Interviewer: The target is an ester cyclase from Mycobacteriaceae, possibly a single domain of it: MISDELRRRRLATIEEHMSTEVTKEFDRTLATFNGHPRYEIMATGQVFDGNDEVMNYYRTTRTAFPDQRHDNVRYHFADDAVITEFDLLGTNLGEFYGLPPTGKAFRVPIIAVFFFDGDRIVNERIYFDSASLVTQIGRSELLSQ

The starting design is a 74-residue minibinder: MPPETLNEVVDELTEAYDEAVAEGASLEELIEILREYVEKLDALLAKDPDLYERINEVFDEFAERFEEVLEASQ

The two are predicted to dock like this:
Amino acid sequence: MISDELRRRRLATIEEHMSTEVTKEFDRTLATFNGHPRYEIMATGQVFDGNDEVMNYYRTTRTAFPDQRHDNVRYHFADDAVITEFDLLGTNLGEFYGLPPTGKAFRVPIIAVFFFDGDRIVNERIYFDSASLVTQIGRSELLSQ
Amino acid sequence: MPPETLNEVVDELTEAYDEAVAEGASLEELIEILREYVEKLDALLAKDPDLYERINEVFDEFAERFEEVLEASQ
Repeated sequence: MISDELRRRRLATIEEHMSTEVTKEFDRTLATFNGHPRYEIMATGQVFDGNDEVMNYYRTTRTAFPDQRHDNVRYHFADDAVITEFDLLGTNLGEFYGLPPTGKAFRVPIIAVFFFDGDRIVNERIYFDSASLVTQIGRSELLSQ
Repeated sequence: MPPETLNEVVDELTEAYDEAVAEGASLEELIEILREYVEKLDALLAKDPDLYERINEVFDEFAERFEEVLEASQ
């Protein structure tokens, strides 16, 4: 089991990470990683590895969903990871997969597994129902691609 | 230009959106109004994270308003 002090530091890191994603202070978001940010999007099999790819992931998603934010956040602590459950919310107000915005909102439950070395994130692994997301925003045609 | 307060941004958004609806603006025009004010609300949030809950309420309200326009257009 990790110490209470390390648990508090990891929670503080995740809170900085999640809040700066919302404010789009992405340099601060990147700083919560261990110098080499990495995302795994399990629904699509996409991996974004390193500063440039992760920054592009942030820009692309926040173009499509500029009000993207979280609700109902809960934490489960493991030895080398924090399992974070939350609802992800957003509105399709920009281009998504080359398609014009629909103006429709979504709410989907997310599991984000934050893997740690000390108090820095080494990888974020994300699980969600991508079919639900694209259906809610009125883009069910994306399910057949 | 000095930063607007949350109340000023919300009042501007509400007035611009309601006027556009009354004038028969297209869905695309309404989406552009919403996107512009998301940027302004984000700037406020970056300076004052305590506004998060109030800003989320604004986002929820306008998602509902937009859905009403969609329903009326059917």

Where do they meet?

Designer: The binder's second and third helices lie across a mix of target loops, helices and strands. Helix 2 runs from the target's Leu93 and Pro101, past Pro66, to Thr23 and Lys24. Helix 3 meets the target's Val22, Asp67, Arg69 and His70, and reaches toward Gly103. All the structures and binding changes here are computational predictions, not observations.

Interviewer: Take the binder's Val38 to Ile. Does that design hold the target more tightly?

Designer: The prediction is yes, and it becomes the baseline. This helix 2 position still rests on the target's Pro66 and Asp67. Nearby, binder Arg35 gains a hydrogen bond to the target's Thr63 backbone and contact with Pro66. Binder Asp42 picks up target Thr23, while binder Ile31 leaves target Gly103. The extra carbon may seat the helix better.

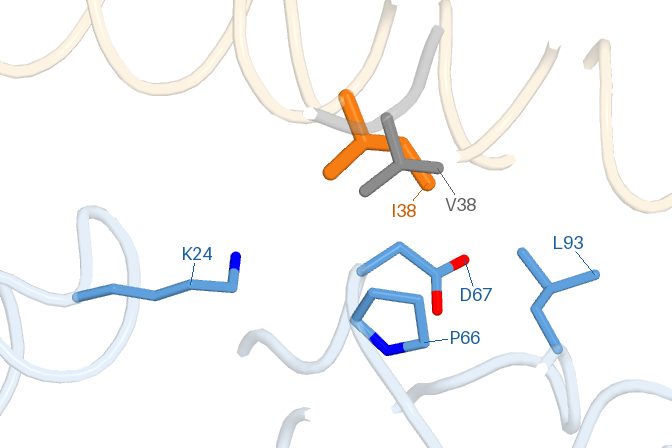
Val38 to Ile, with the old side chain gray, the new one orange, and target Lys24, Pro66, Asp67 and Leu93 blue. In every panel, a dashed line is a polar contact in that particular model; the discussion ignores those that don't recur across predictions.

Interviewer: What is the verdict on the binder's Phe59 to Trp?

Designer: Detrimental, as modelled. Phenylalanine on helix 3 lies against the target's Asp67 and Arg69, whereas tryptophan only grazes them, and binder Arg35 loses target Pro66. The larger ring seems to fit poorly.

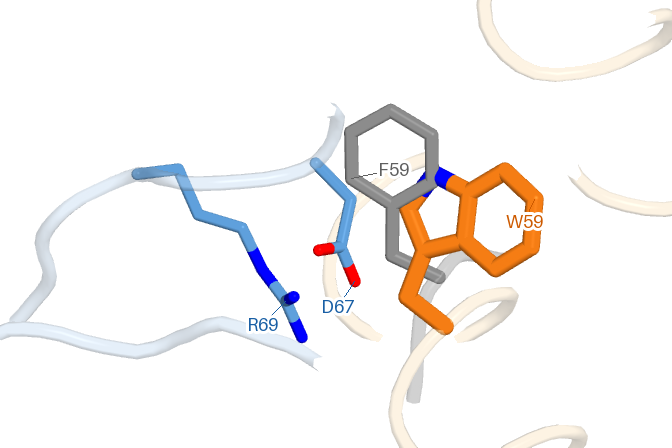
Phe59 to Trp, beside target Asp67 and Arg69.

Interviewer: Is the Phe59 to Met design a stronger binder than the baseline, or a weaker one?

Designer: It is predicted to be far weaker. Methionine still touches the target's Asp67 and Arg69, but binder Tyr52 loses its contact with that arginine. A flexible chain may support this patch less well than a flat ring.

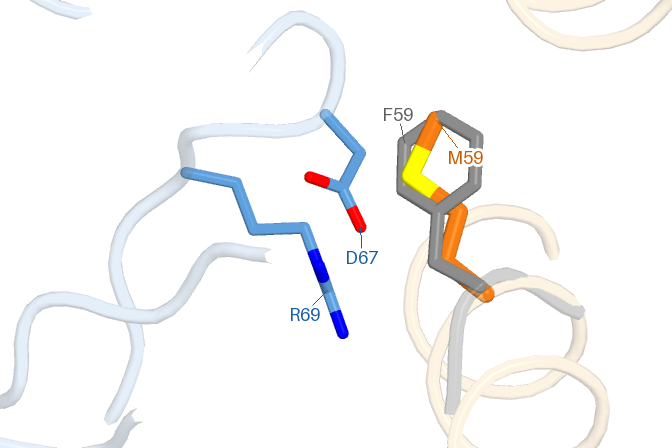
Phe59 to Met, beside target Asp67 and Arg69.

Interviewer: Evaluate the binder's Asn56 to Lys: better, worse or equivalent?

Designer: Much worse, by prediction. Asparagine on helix 3 touches and hydrogen-bonds to the target's Arg69. With lysine, no reliable pose emerges. A long, positive side chain beside a positive arginine plausibly brings both crowding and repulsion.

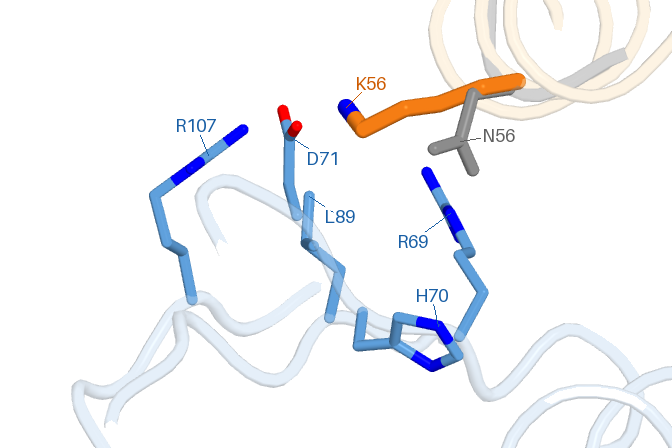
Asn56 to Lys, overlaid on the baseline pose, with target Arg69, His70, Asp71, Leu89 and Arg107.

Interviewer: Assess whether the binder's Asp60 to Trp damages binding.

Designer: It does; computed binding suffers badly. Aspartate, a turn along from position 56, forms a salt bridge with the target's Arg69. The tryptophan design cannot be placed with confidence, but trading a complementary charge for a bulky ring is a likely cause.

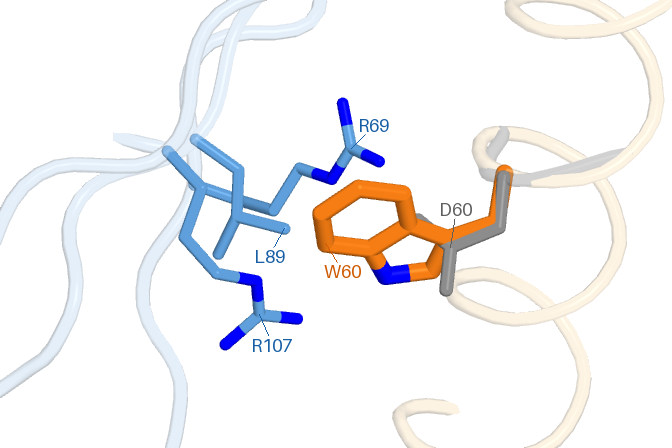
Asp60 to Trp, overlaid on the baseline pose, with target Arg69, Leu89 and Arg107.

Interviewer: Does the binder's Arg35 to Gln reduce binding?

Designer: Yes, predicted binding falls sharply. From helix 2, arginine hydrogen-bonds to the target backbone at Thr63 and Leu93 and leans on Pro66. Glutamine keeps only the Leu93 bond, and binder Leu34 loses its packing against that leucine. The shorter side chain probably cannot span the site.

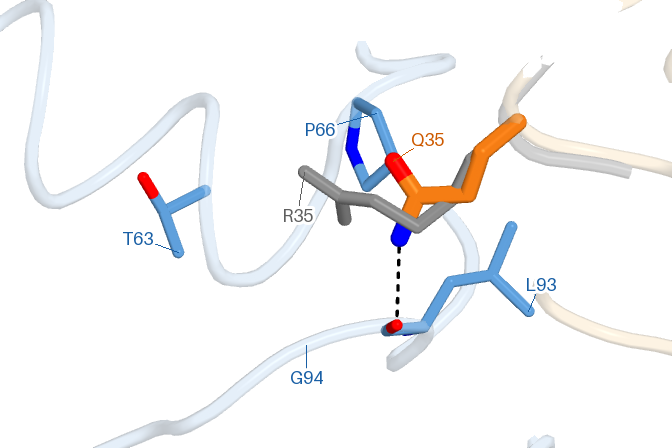
Arg35 to Gln, with target Thr63, Pro66, Leu93 and Gly94.

Interviewer: Does the binder hold on more tightly with Ile31 to Val?

Designer: Seemingly not; its modelled grip loosens greatly. Isoleucine on helix 2 sits against the target's Leu93 and Pro101, a hydrophobic patch formed by loops. The valine design has no dependable pose. Being a carbon smaller, valine may leave the patch poorly covered.

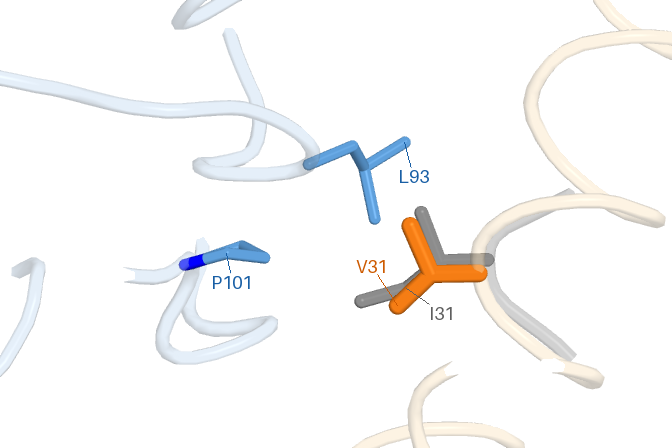
Ile31 to Val, with target Leu93 and Pro101.

Interviewer: And the verdict on the binder's Ile31 to Phe?

Designer: Strongly detrimental in the prediction. The packing against target Leu93 and Pro101 again gives way to an uncertain pose. Since both smaller and larger hydrophobic residues do poorly, shape appears to matter here.

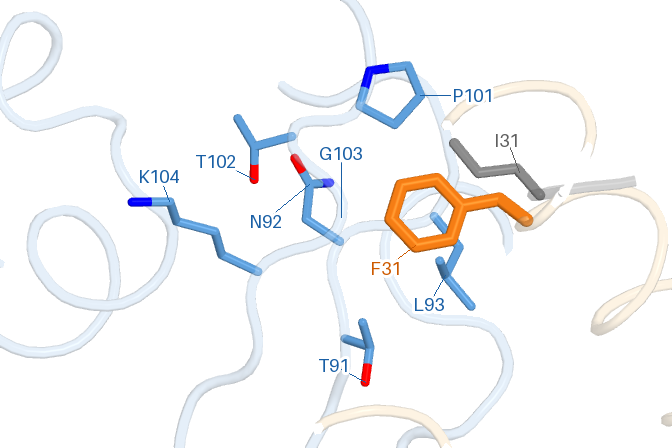
Ile31 to Phe, overlaid on the baseline pose, with target residues including Leu93, Pro101 and Gly103.

Interviewer: Does Arg35 to Met make a stronger binder or a weaker one?

Designer: A far weaker one is expected. Methionine preserves the contact with target Pro66, but its side chain cannot donate hydrogen bonds to the Thr63 and Leu93 backbone. That suggests arginine's polar tip matters as well as its length.

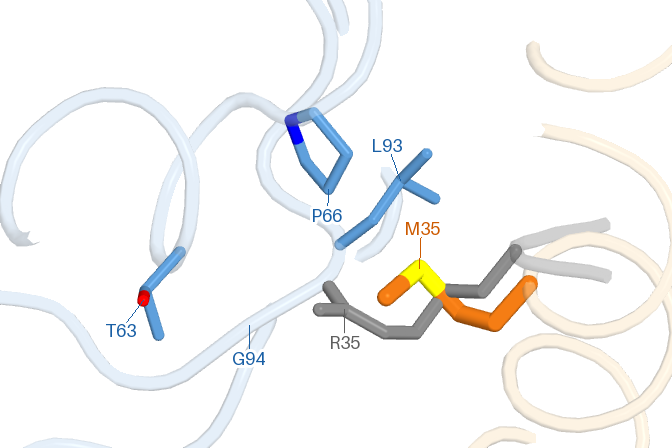
Arg35 to Met, with target Thr63, Pro66, Leu93 and Gly94.

Interviewer: Evaluate Ala63 to Arg: better binder, worse binder or equivalent?

Designer: A much worse binder, as computed. Alanine on helix 3 just brushes the target's Thr91 and Ala105. Arginine makes fuller contact with Ala105, but the binder shifts and its Tyr52 loses target Val22. Making room for the long side chain may disturb the wider fit.

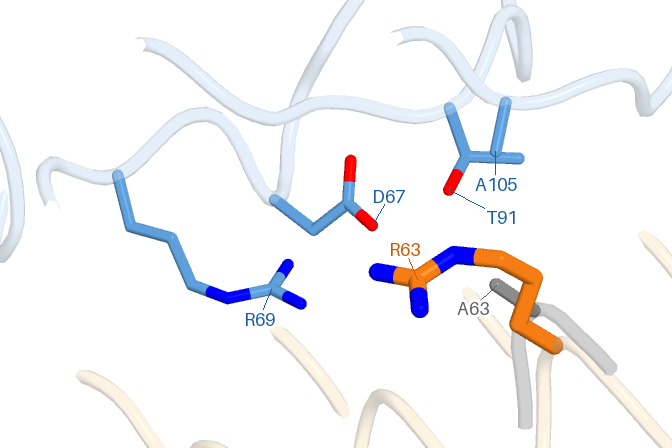
Ala63 to Arg, with target Asp67, Arg69, Thr91 and Ala105.

Interviewer: Assess whether the binder's Phe59 to Tyr damages binding.

Designer: It doesn't; predicted binding improves, and Tyr59 joins Ile38 in the baseline. Tyrosine lies against the target's Asp67 and Arg69 as phenylalanine does, so the contacts don't explain the gain. Keeping the ring and adding a hydroxyl may suit these charged neighbours.

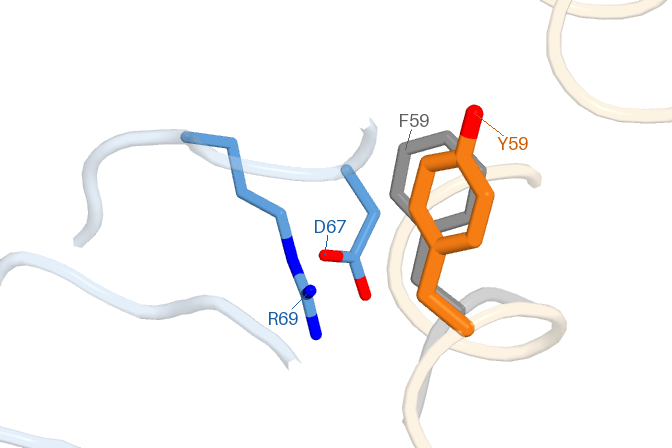
Phe59 to Tyr, beside target Asp67 and Arg69.

Interviewer: Does the binder's Asn56 to Ser reduce binding?

Designer: No, modelled binding increases, and Ser56 is carried forward too. Serine retains the hydrogen bond and packing with target Arg69, and its backbone now bonds to that arginine as well. A small, uncharged polar residue may allow a closer approach.

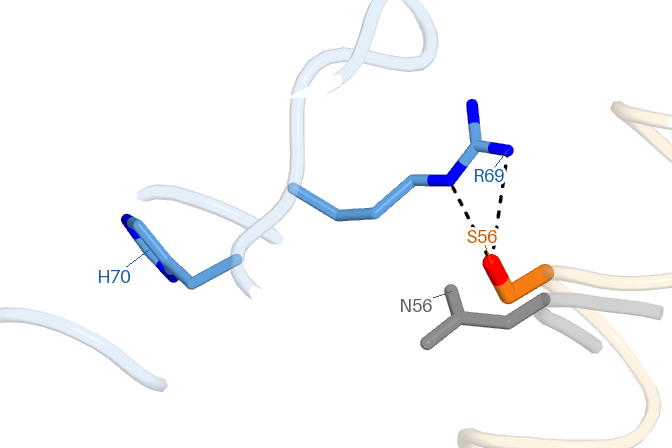
Asn56 to Ser, with target Arg69 and His70.

Interviewer: Does Phe66 to Leu tighten the binder's hold?

Designer: Seemingly not; its predicted grip stays similar, so the baseline keeps Phe66. This helix 3 position swaps contact with target Leu93 for Gly103. Binder Asp42 loses target Thr23, and binder Ser56 loses its backbone bond and packing with target Arg69. The contacts don't explain why this costs so little, which cautions against leaning heavily on that backbone bond.

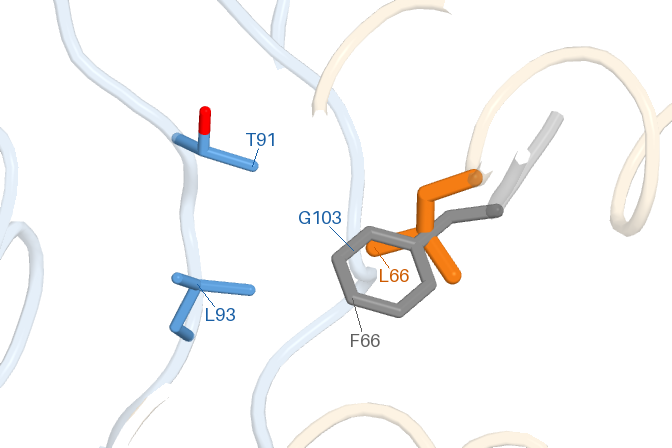
Phe66 to Leu, with target Thr91, Leu93 and Gly103.

Interviewer: Your verdict on the binder's Asp42 to Leu?

Designer: Very detrimental, by prediction. Aspartate on helix 2 touches target Thr23 and forms a salt bridge with Lys24, whereas leucine merely rests against the lysine. Binder Glu39 takes over the salt bridge and binder Leu70 reaches target Lys104, but the binder's Arg35, Ser56 and Phe66 all lose contacts. The original charge pair may help align the whole interface.

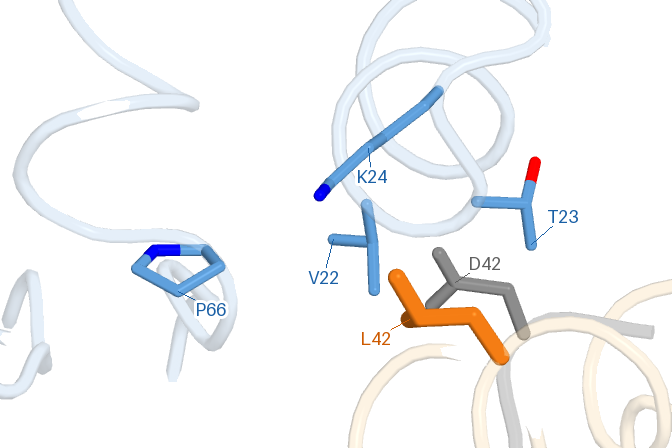
Asp42 to Leu, with target Val22, Thr23, Lys24 and Pro66.

Interviewer: Which describes Ser73 to Arg: a stronger binder or a weaker one?

Designer: A weaker one, as modelled. Neither residue makes lasting contact with the target from this end of helix 3. Binder Asp42, Ser56 and Phe66 lose their packing against target Thr23, Arg69 and Leu93, respectively. The effect looks indirect, and its cause is unclear.

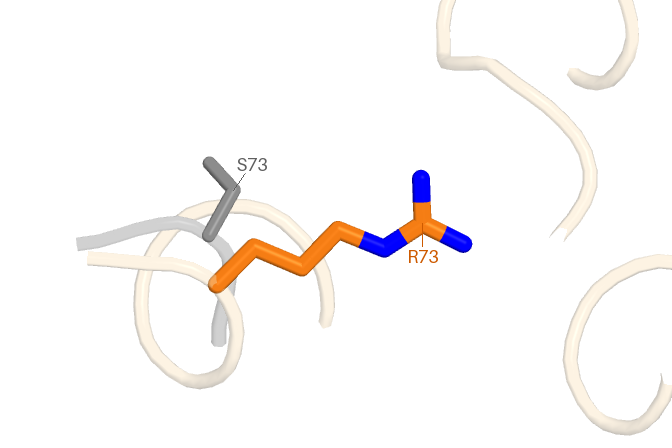
Ser73 to Arg, with no target residue close enough to draw.

Interviewer: Evaluate the binder's Ile31 to Gln: better, worse or equivalent?

Designer: Far worse in predicted binding. Glutamine keeps target Pro101 but gives up Leu93. Binder Arg35 also loses its packing against that leucine, as does binder Ser56 against target Arg69. A polar amide is probably a poor match for the hydrophobic patch.

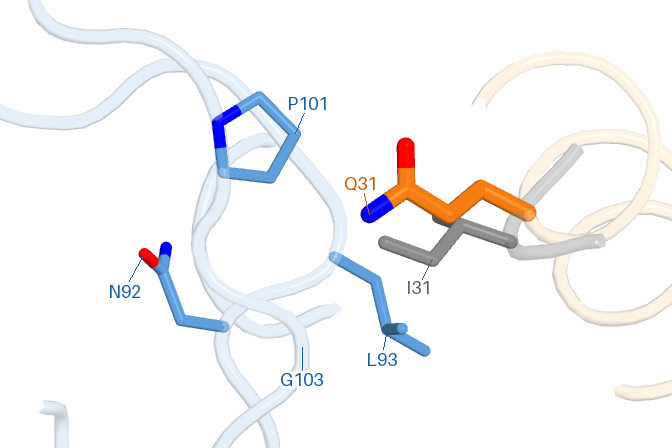
Ile31 to Gln, with target Asn92, Leu93, Pro101 and Gly103.

Interviewer: Assess whether the binder's Glu39 to Asp damages binding.

Designer: It doesn't; computed binding is stable, and the baseline keeps Glu39. Neither residue engages the target consistently from this helix 2 position, though binder Ile31 gains contact with target Gly103. The mutation preserves the charge, which may be why it matters little.

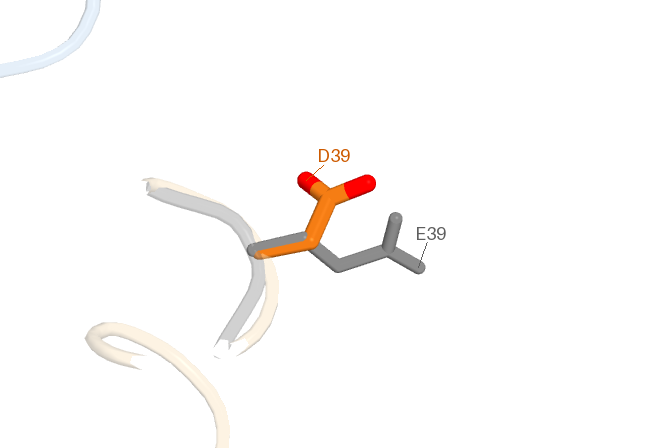
Glu39 to Asp, with no target residue near enough to show.

Interviewer: Does the binder's Arg35 to Asp reduce binding?

Designer: Yes, the predicted loss is large. Arginine bonds to the target's Thr63 and Leu93 backbone and lies against Leu93, while the aspartate design has no trustworthy pose. Short and negative, aspartate presumably can neither reach nor donate to the backbone carbonyls.

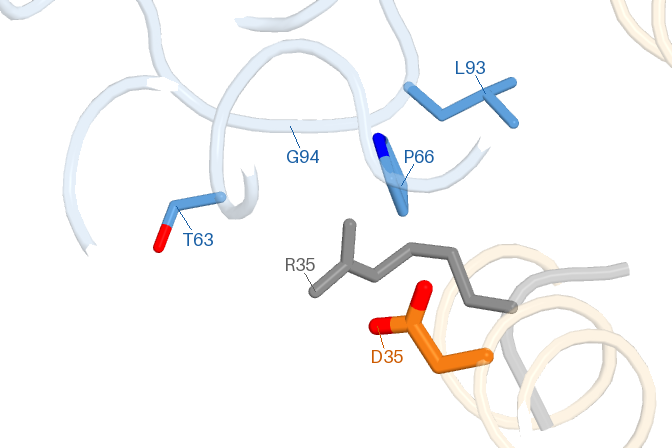
Arg35 to Asp, with target Thr63, Pro66, Leu93 and Gly94.

Interviewer: Which design is best overall?

Designer: The one combining Val38 to Ile, Phe59 to Tyr and Asn56 to Ser. It is predicted to bind far better than the start, with a confidently modelled interface. Its sequence is: MPPETLNEVVDELTEAYDEAVAEGASLEELIEILREYIEKLDALLAKDPDLYERISEVYDEFAERFEEVLEASQ

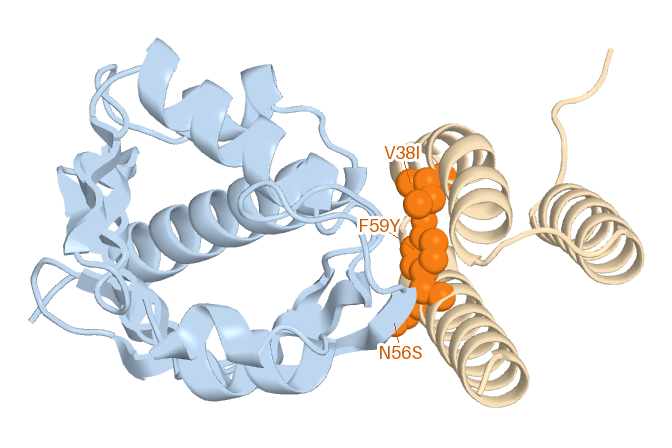
The final complex, with the target pale blue, the binder pale orange and the side chains changed from the start as orange spheres.

Interviewer: So what does this target want from a binder?

Designer: On helix 2, the predictions favor Ile31 fitted against target Leu93 and Pro101, and Ile38 against target Pro66. They also favor a long hydrogen-bond donor, Arg35, reaching the target backbone, and an acid, Asp42, facing target Lys24.

On helix 3, they favor surrounding the target's Arg69 with a small polar Ser56, an acidic Asp60 and a single aromatic ring at 59, preferably tyrosine. The binder's Leu34, Leu45, Ala46 and Tyr52 also line the interface, though no mutation tests them. Leucine at 66 and aspartate at 39 appear tolerated.

In the binder, the predictions argue against resizing Ile31 or making it polar, shortening Arg35, and replacing the salt-bridging acids with hydrophobic residues. They also disfavor tryptophan or methionine at 59, and long, positive side chains at 56, 63 or 73.